# Fitting a nanobody to a YmaF family protein

A surface built from strands and loops poses a mixed chemical problem. Its aromatic and aliphatic side chains can be buried by close packing, but any polar group buried with them needs a partner to replace the water it loses. The site considered here, on a YmaF family protein from Eubacteriales, presented this problem to a nanobody.

Target sequence: MYHTHHYSGYTTVTDGHSHRYDGETSAAQTGVPHIHYIVGYTDFADGHRHYYAMQTSPNYQVPGGHIHFISGPTYITEQHYHLMKDKTSVD

Starting nanobody sequence: EVQVVESGGGLVQPGGSLRLSCAASGFTSSGAAIVYGWYRQAPGNQHERVAIIDPAGNTAYPDSVKGRFTISRDNAKNTGYLQMNSLKSEDTAVYYCATAGMDVLIPPEEYWGQGTQVTVSS

Nothing was measured: the structures were modelled, and each statement about binding is a prediction drawn from them. Every design made one substitution in the parent sequence, meaning the best sequence up to that point. Residues are numbered sequentially along each chain, rather than by an antibody convention, and CDR1, CDR2 and CDR3 are the nanobody's variable loops.

## 1. Alanine in place of Pro108

Pro108 lay in CDR3 of the starting nanobody, which could not be placed reliably on the target, so its contacts were unknown. With alanine there, predicted affinity was far higher, and this design became the parent sequence. Ala108 rested against target Ser71 and hydrogen-bonded to it through its own backbone. Proline lacks an amide hydrogen and restricts backbone shape, so removing it may have allowed this pairing.

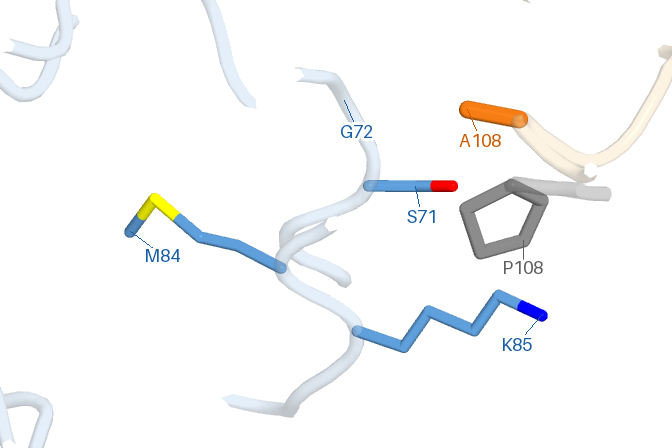
Alanine (orange) in place of Pro108 (gray), with target Ser71, Gly72, Met84 and Lys85 in blue. These views use one predicted model apiece and draw its polar contacts as dashes; the text follows the consensus of the predictions, so the two can differ.

## 2. Lysine in place of Ala60

Lysine replaced Ala60, a CDR2 residue whose small side chain lay against target Gln79. The design scored far below the parent sequence and was set aside. No dependable binding arrangement remained to inspect, but a long, charged side chain may have been too much for the space a methyl group had occupied.

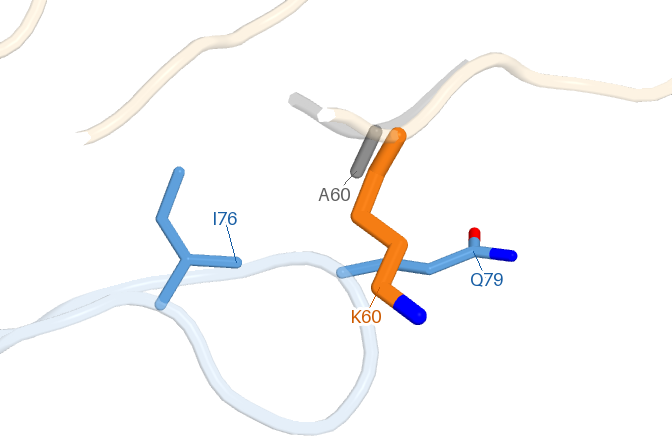
Lysine in place of Ala60, with target Ile76 and Gln79.

## 3. Serine in place of Met102

In CDR3, Met102 made contact with target Met54. Substituting serine was predicted to be neutral, and methionine stayed. Ser102 formed a hydrogen bond to the backbone of target Ser71, while binder Ile34 lost its contact with target Pro73. The polar gain may have roughly balanced the lost packing.

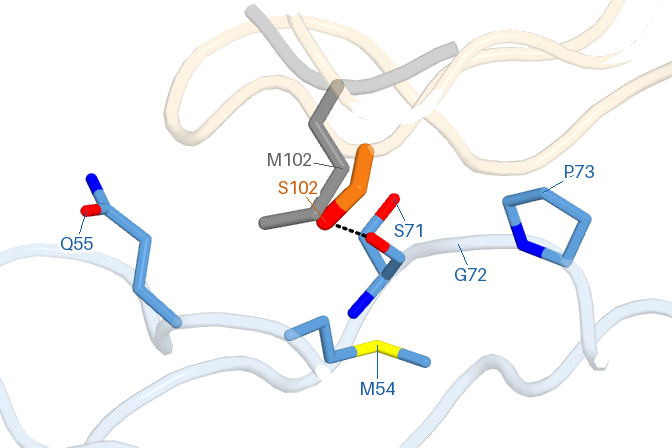
Serine in place of Met102, with target Met54, Ser71 and Pro73.

## 4. Leucine in place of Ala60

Ala60, beside target Gln79, was next exchanged for the larger, uncharged leucine. By the model, this design was far less likely to bind, so alanine was retained. The nanobody again had no reliable placement. Since lysine and leucine differ in charge but both add bulk, size was the simplest explanation for the two results.

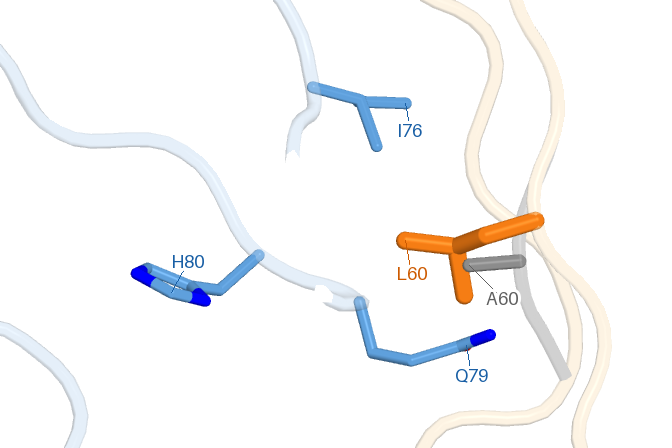
Leucine in place of Ala60, with target Ile76, Gln79 and His80.

## 5. Glycine in place of Ala108

Ala108 met target Ser71 through both packing and a backbone hydrogen bond. Removing its methyl group to give glycine was predicted to be harmless, though no improvement, and the parent sequence stood. Gly108 lost the packing but kept the hydrogen bond, suggesting that the backbone mattered more here than the side chain.

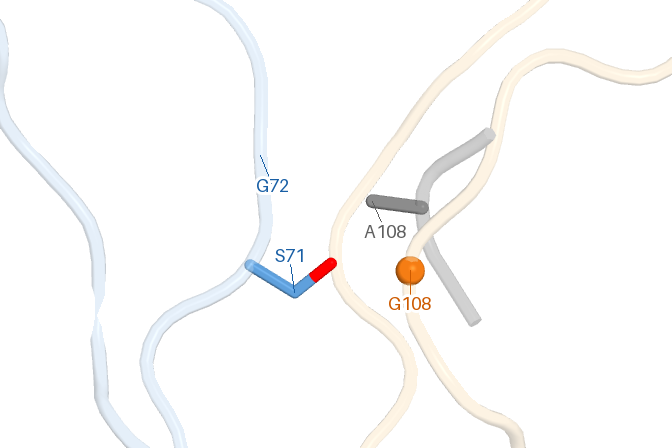
Glycine in place of Ala108, with target Ser71 and Gly72.

## 6. Glutamine in place of Glu109

Glu109 in CDR3 formed a salt bridge with target Lys85, and glutamine offered a similar shape without the charge. Predicted affinity was about the same, and the substitution was not kept. Gln109 only grazed target Leu83. The bridge apparently contributed little, as often happens when water competes for the charged groups.

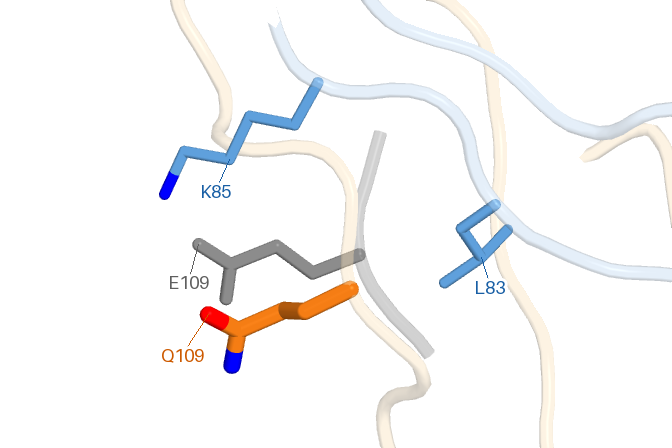
Glutamine in place of Glu109, with target Leu83 and Lys85.

## 7. Leucine in place of Glu110

The neighbouring CDR3 residue, Glu110, was hydrogen-bonded to target Tyr81. Leucine here was predicted to be very harmful and was discarded. The model no longer settled on a credible complex. A leucine side chain cannot form hydrogen bonds, so loss of the polar link to the tyrosine was a plausible cause.

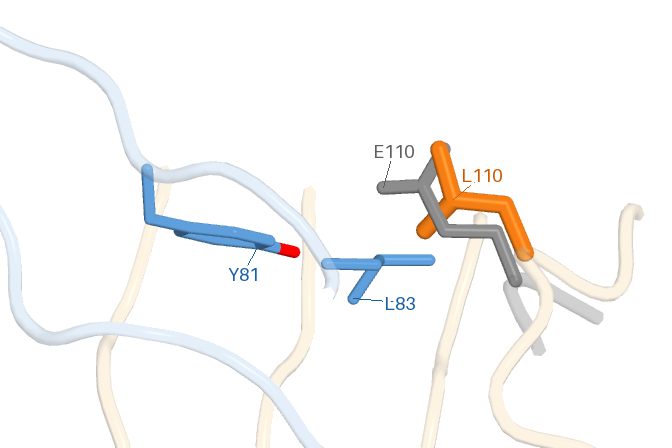
Leucine in place of Glu110, with target Tyr81 and Leu83.

## 8. Aspartate in place of Glu109

Aspartate preserved the charge with which Glu109 paired with target Lys85, but on a shorter side chain. The design scored about level with the parent sequence, which was retained. Asp109 only brushed target Leu83 and Lys85, while binder Ala100 gained contacts with target Pro73 and Tyr81. As with glutamine, the salt bridge appeared dispensable.

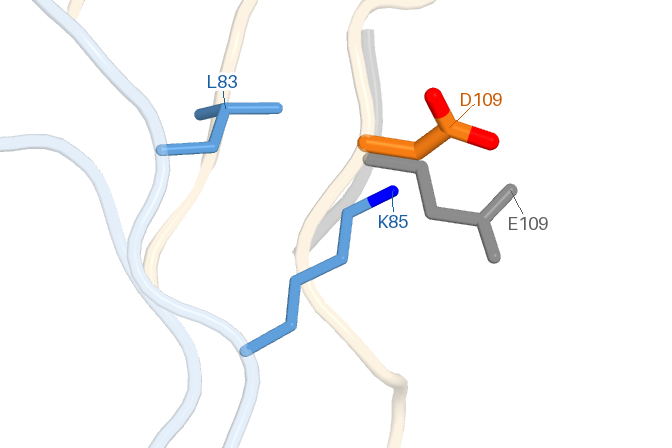
Aspartate in place of Glu109, with target Leu83 and Lys85.

## 9. Phenylalanine in place of Met102

Phenylalanine put an aromatic ring where Met102 had touched target Met54. The nanobody was about as likely to bind as before, by the model, and methionine remained. Phe102 lay against target Gln55 and Thr56. Binder Glu110 gained packing with target Tyr81, and binder Glu109 lost its salt bridge. Having accepted both serine and phenylalanine, position 102 seemed able to find different partners for different side chains.

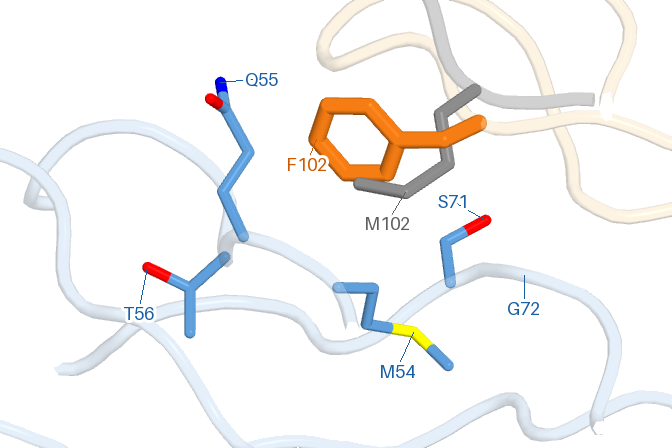
Phenylalanine in place of Met102, with target Met54, Gln55 and Thr56.

## 10. Glutamate in place of Asp54

Asp54 in CDR2 nestled against target Tyr75 and Ile76 and hydrogen-bonded to the backbone of the latter. Lengthening it to glutamate made predicted affinity far lower, so aspartate stayed. No trustworthy binding geometry emerged. Because the charge was unchanged, reach was the likely issue: a backbone partner has little freedom to follow a displaced carboxylate.

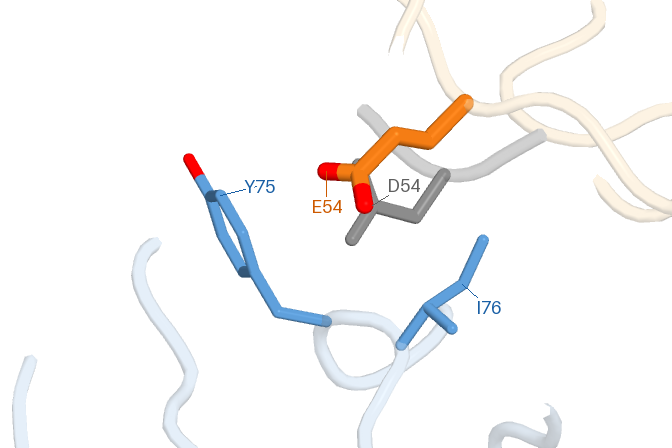
Glutamate in place of Asp54, with target Tyr75 and Ile76.

## 11. Glutamate in place of Ile53

Ile53 in CDR2 made only glancing contact with target Ile76. Glutamate there was predicted to be beneficial, and the design became the parent sequence. Glu53 itself still hardly reached that isoleucine. Elsewhere, binder Met102 gained contact with target Pro73, and binder Val104 with target Thr56 and Ser57, while binder Ile34 left target Pro73 and binder Glu109 lost its salt bridge. The local contacts did not explain the gain, which may have come indirectly from a shift in the loops.

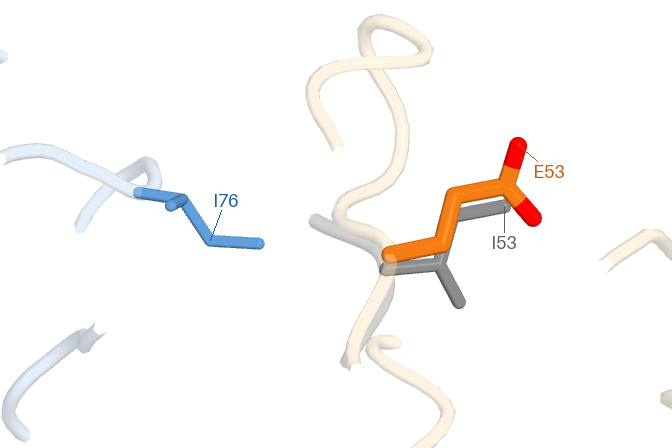
Glutamate in place of Ile53, with target Ile76.

## 12. Proline in place of Val104

Proline replaced Val104, the CDR3 residue now resting on target Thr56 and Ser57. This design scored far above the parent sequence and took its place. Pro104 kept the same partners, while packing was added between binder Ala100 and target Pro73 and between binder Glu110 and target Tyr81. By restricting backbone rotation, proline may have held CDR3 in a shape that suited the site.

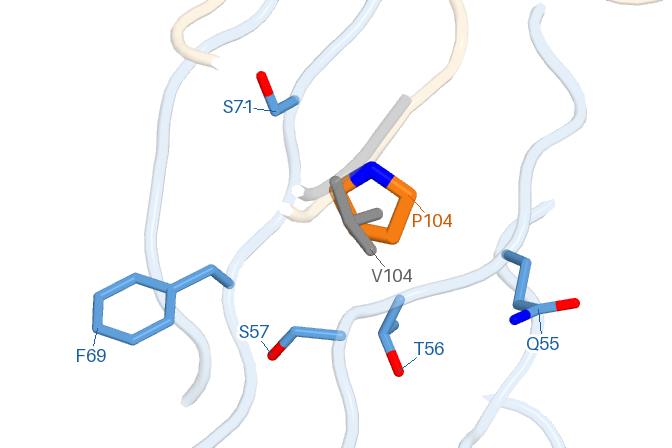
Proline in place of Val104, with target Thr56, Ser57 and Phe69.

## 13. Serine in place of Asp103

Asp103 in CDR3 scarcely touched target Ser71. Exchanging it for serine was predicted to be strongly deleterious, and aspartate was kept. Ser103 made the same faint contact, and binder Glu110 lost its packing against target Tyr81. These changes hardly accounted for so large a drop. The aspartate may have supported the loop's shape or supplied a useful charge.

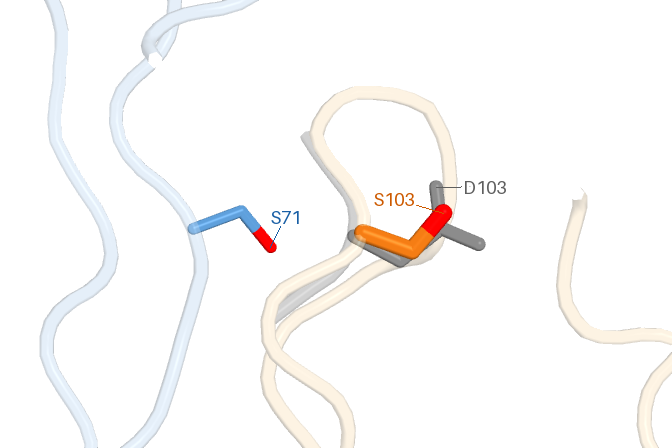
Serine in place of Asp103, with target Ser71.

## 14. Proline in place of Ala108

This design restored the original proline where Ala108 touched target Ser71 and made a backbone hydrogen bond to it. Predicted affinity was lower, and alanine stayed. Pro108 contacted target Ser71, Met84 and Lys85, but the hydrogen bond was gone. Broader packing apparently could not replace that bond, in keeping with the alanine and glycine results.

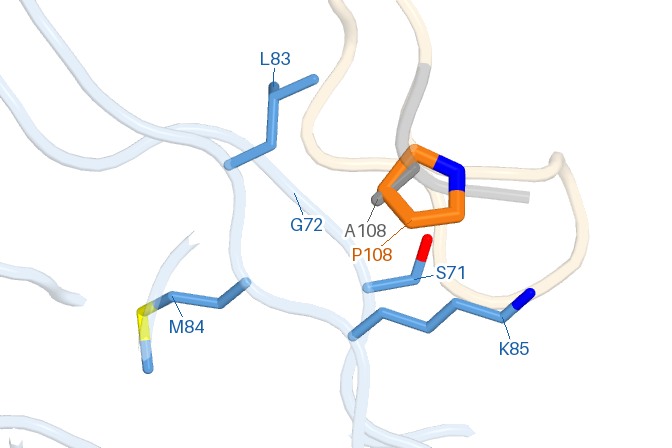
Proline in place of Ala108, with target Ser71, Met84 and Lys85.

## 15. Phenylalanine in place of Ile52

Ile52 in CDR2 fitted against target Ile76 and His80. With phenylalanine instead, the model judged the nanobody far less likely to bind, and the parent sequence was unchanged. The complex was too uncertain for contacts to be assigned. Both residues are hydrophobic, so the larger, flat ring probably did not match the space filled by branched isoleucine.

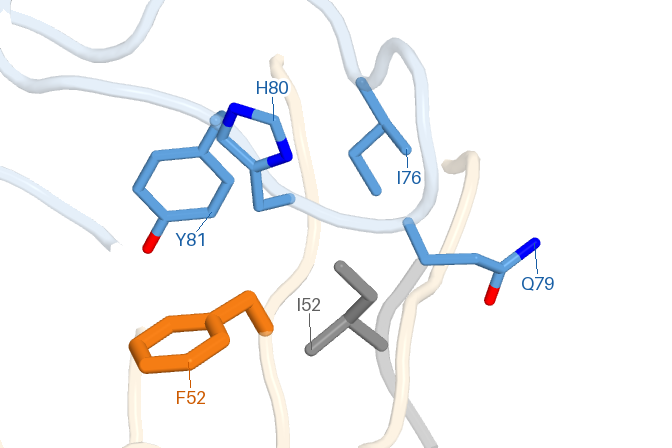
Phenylalanine in place of Ile52, with target Ile76, Gln79, His80 and Tyr81.

## 16. Leucine in place of Asp54

Leucine offered a nonpolar counterpart to Asp54, which touched target Tyr75 and Ile76 and bonded to the Ile76 backbone. The substitution was predicted to be severely harmful and was dropped. It left no convincing placement on the target. Glutamate had kept the charge and leucine roughly the shape, so this position seemed to need short reach and polar chemistry together.

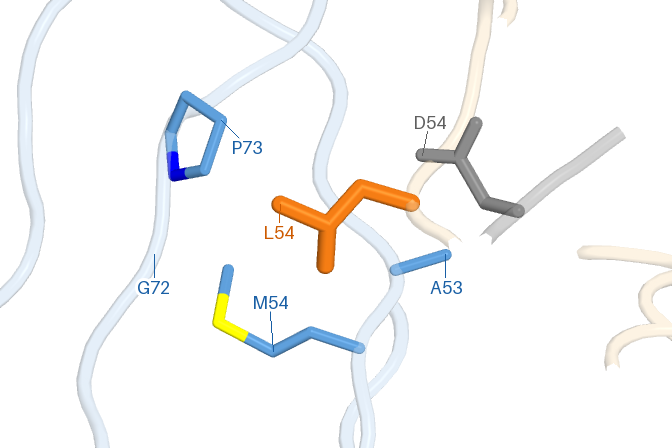
Leucine in place of Asp54, with the old binder laid onto the new pose and target Ala53, Met54, Gly72 and Pro73 drawn.

## 17. Tyrosine in place of Glu110

Glu110 by now both hydrogen-bonded to target Tyr81 and lay against it. The tyrosine design scored far below the parent sequence and was not adopted. Tyr110 contacted target Tyr81 and Leu83 without the hydrogen bond. Binder Pro55 and Ala60 gained contacts with target Pro73 and Ile76, respectively, but binder Val35, Ala100 and Met102 lost theirs with target Tyr81, Pro73 and Tyr75. As with leucine, the missing carboxylate was a likely cause, perhaps compounded by the ring's bulk.

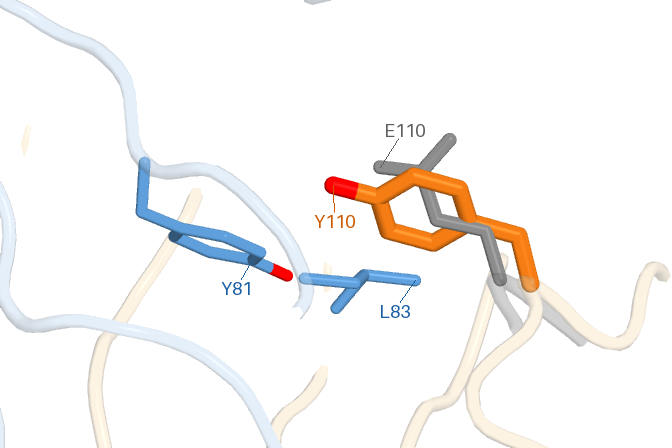
Tyrosine in place of Glu110, with target Tyr81 and Leu83.

## The final design and what the target wants

The best design overall was design 12, which carried glutamate in place of Ile53, proline in place of Val104 and alanine in place of Pro108. Its predicted affinity was far higher than that of the starting nanobody, and its interface was modelled with confidence.

Final nanobody sequence: EVQVVESGGGLVQPGGSLRLSCAASGFTSSGAAIVYGWYRQAPGNQHERVAIEDPAGNTAYPDSVKGRFTISRDNAKNTGYLQMNSLKSEDTAVYYCATAGMDPLIPAEEYWGQGTQVTVSS

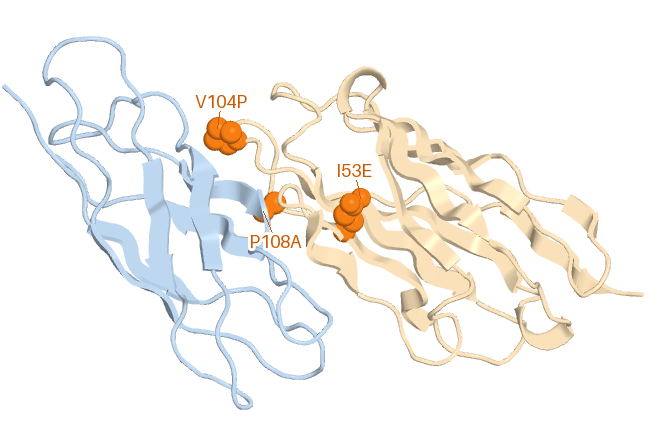
The final complex, with the target in pale blue, the binder in pale orange and the side chains that differ from the start as orange spheres.

In this model, CDR2 engaged the target loop running from Tyr75 to Tyr81 through binder Ile52, Asp54, Ala56, Ala60 and the backbone of Tyr61. Framework Arg49 formed a salt bridge with target Asp15 and a hydrogen bond to the backbone of target Gln79, while Val35 in CDR1 lay against target Pro73 and Tyr81. In CDR3, Ala100 and Met102 covered target Pro73, Pro104 met target Thr56 and Ser57, the backbones of Ile106 and Ala108 bonded to target Ser71, and Glu110 bonded to target Tyr81. Several of these binder positions, including Val35 and Arg49, were never varied, so their importance remained untested.

The predictions favor a closely fitted CDR2, with branched isoleucine at 52, short, acidic aspartate at 54 and small alanine at 60. In CDR3 they favor proline at 104, a small residue with a free backbone amide at 108 and a hydrogen-bonding glutamate at 110. They also favor binder Glu53 and Asp103, although neither made much direct contact, while positions 102 and 109 tolerated the alternatives tried. They argue against added bulk at 52 or 60, a longer or nonpolar side chain at 54, and trading the hydrogen bonds at 108 or 110 for extra packing.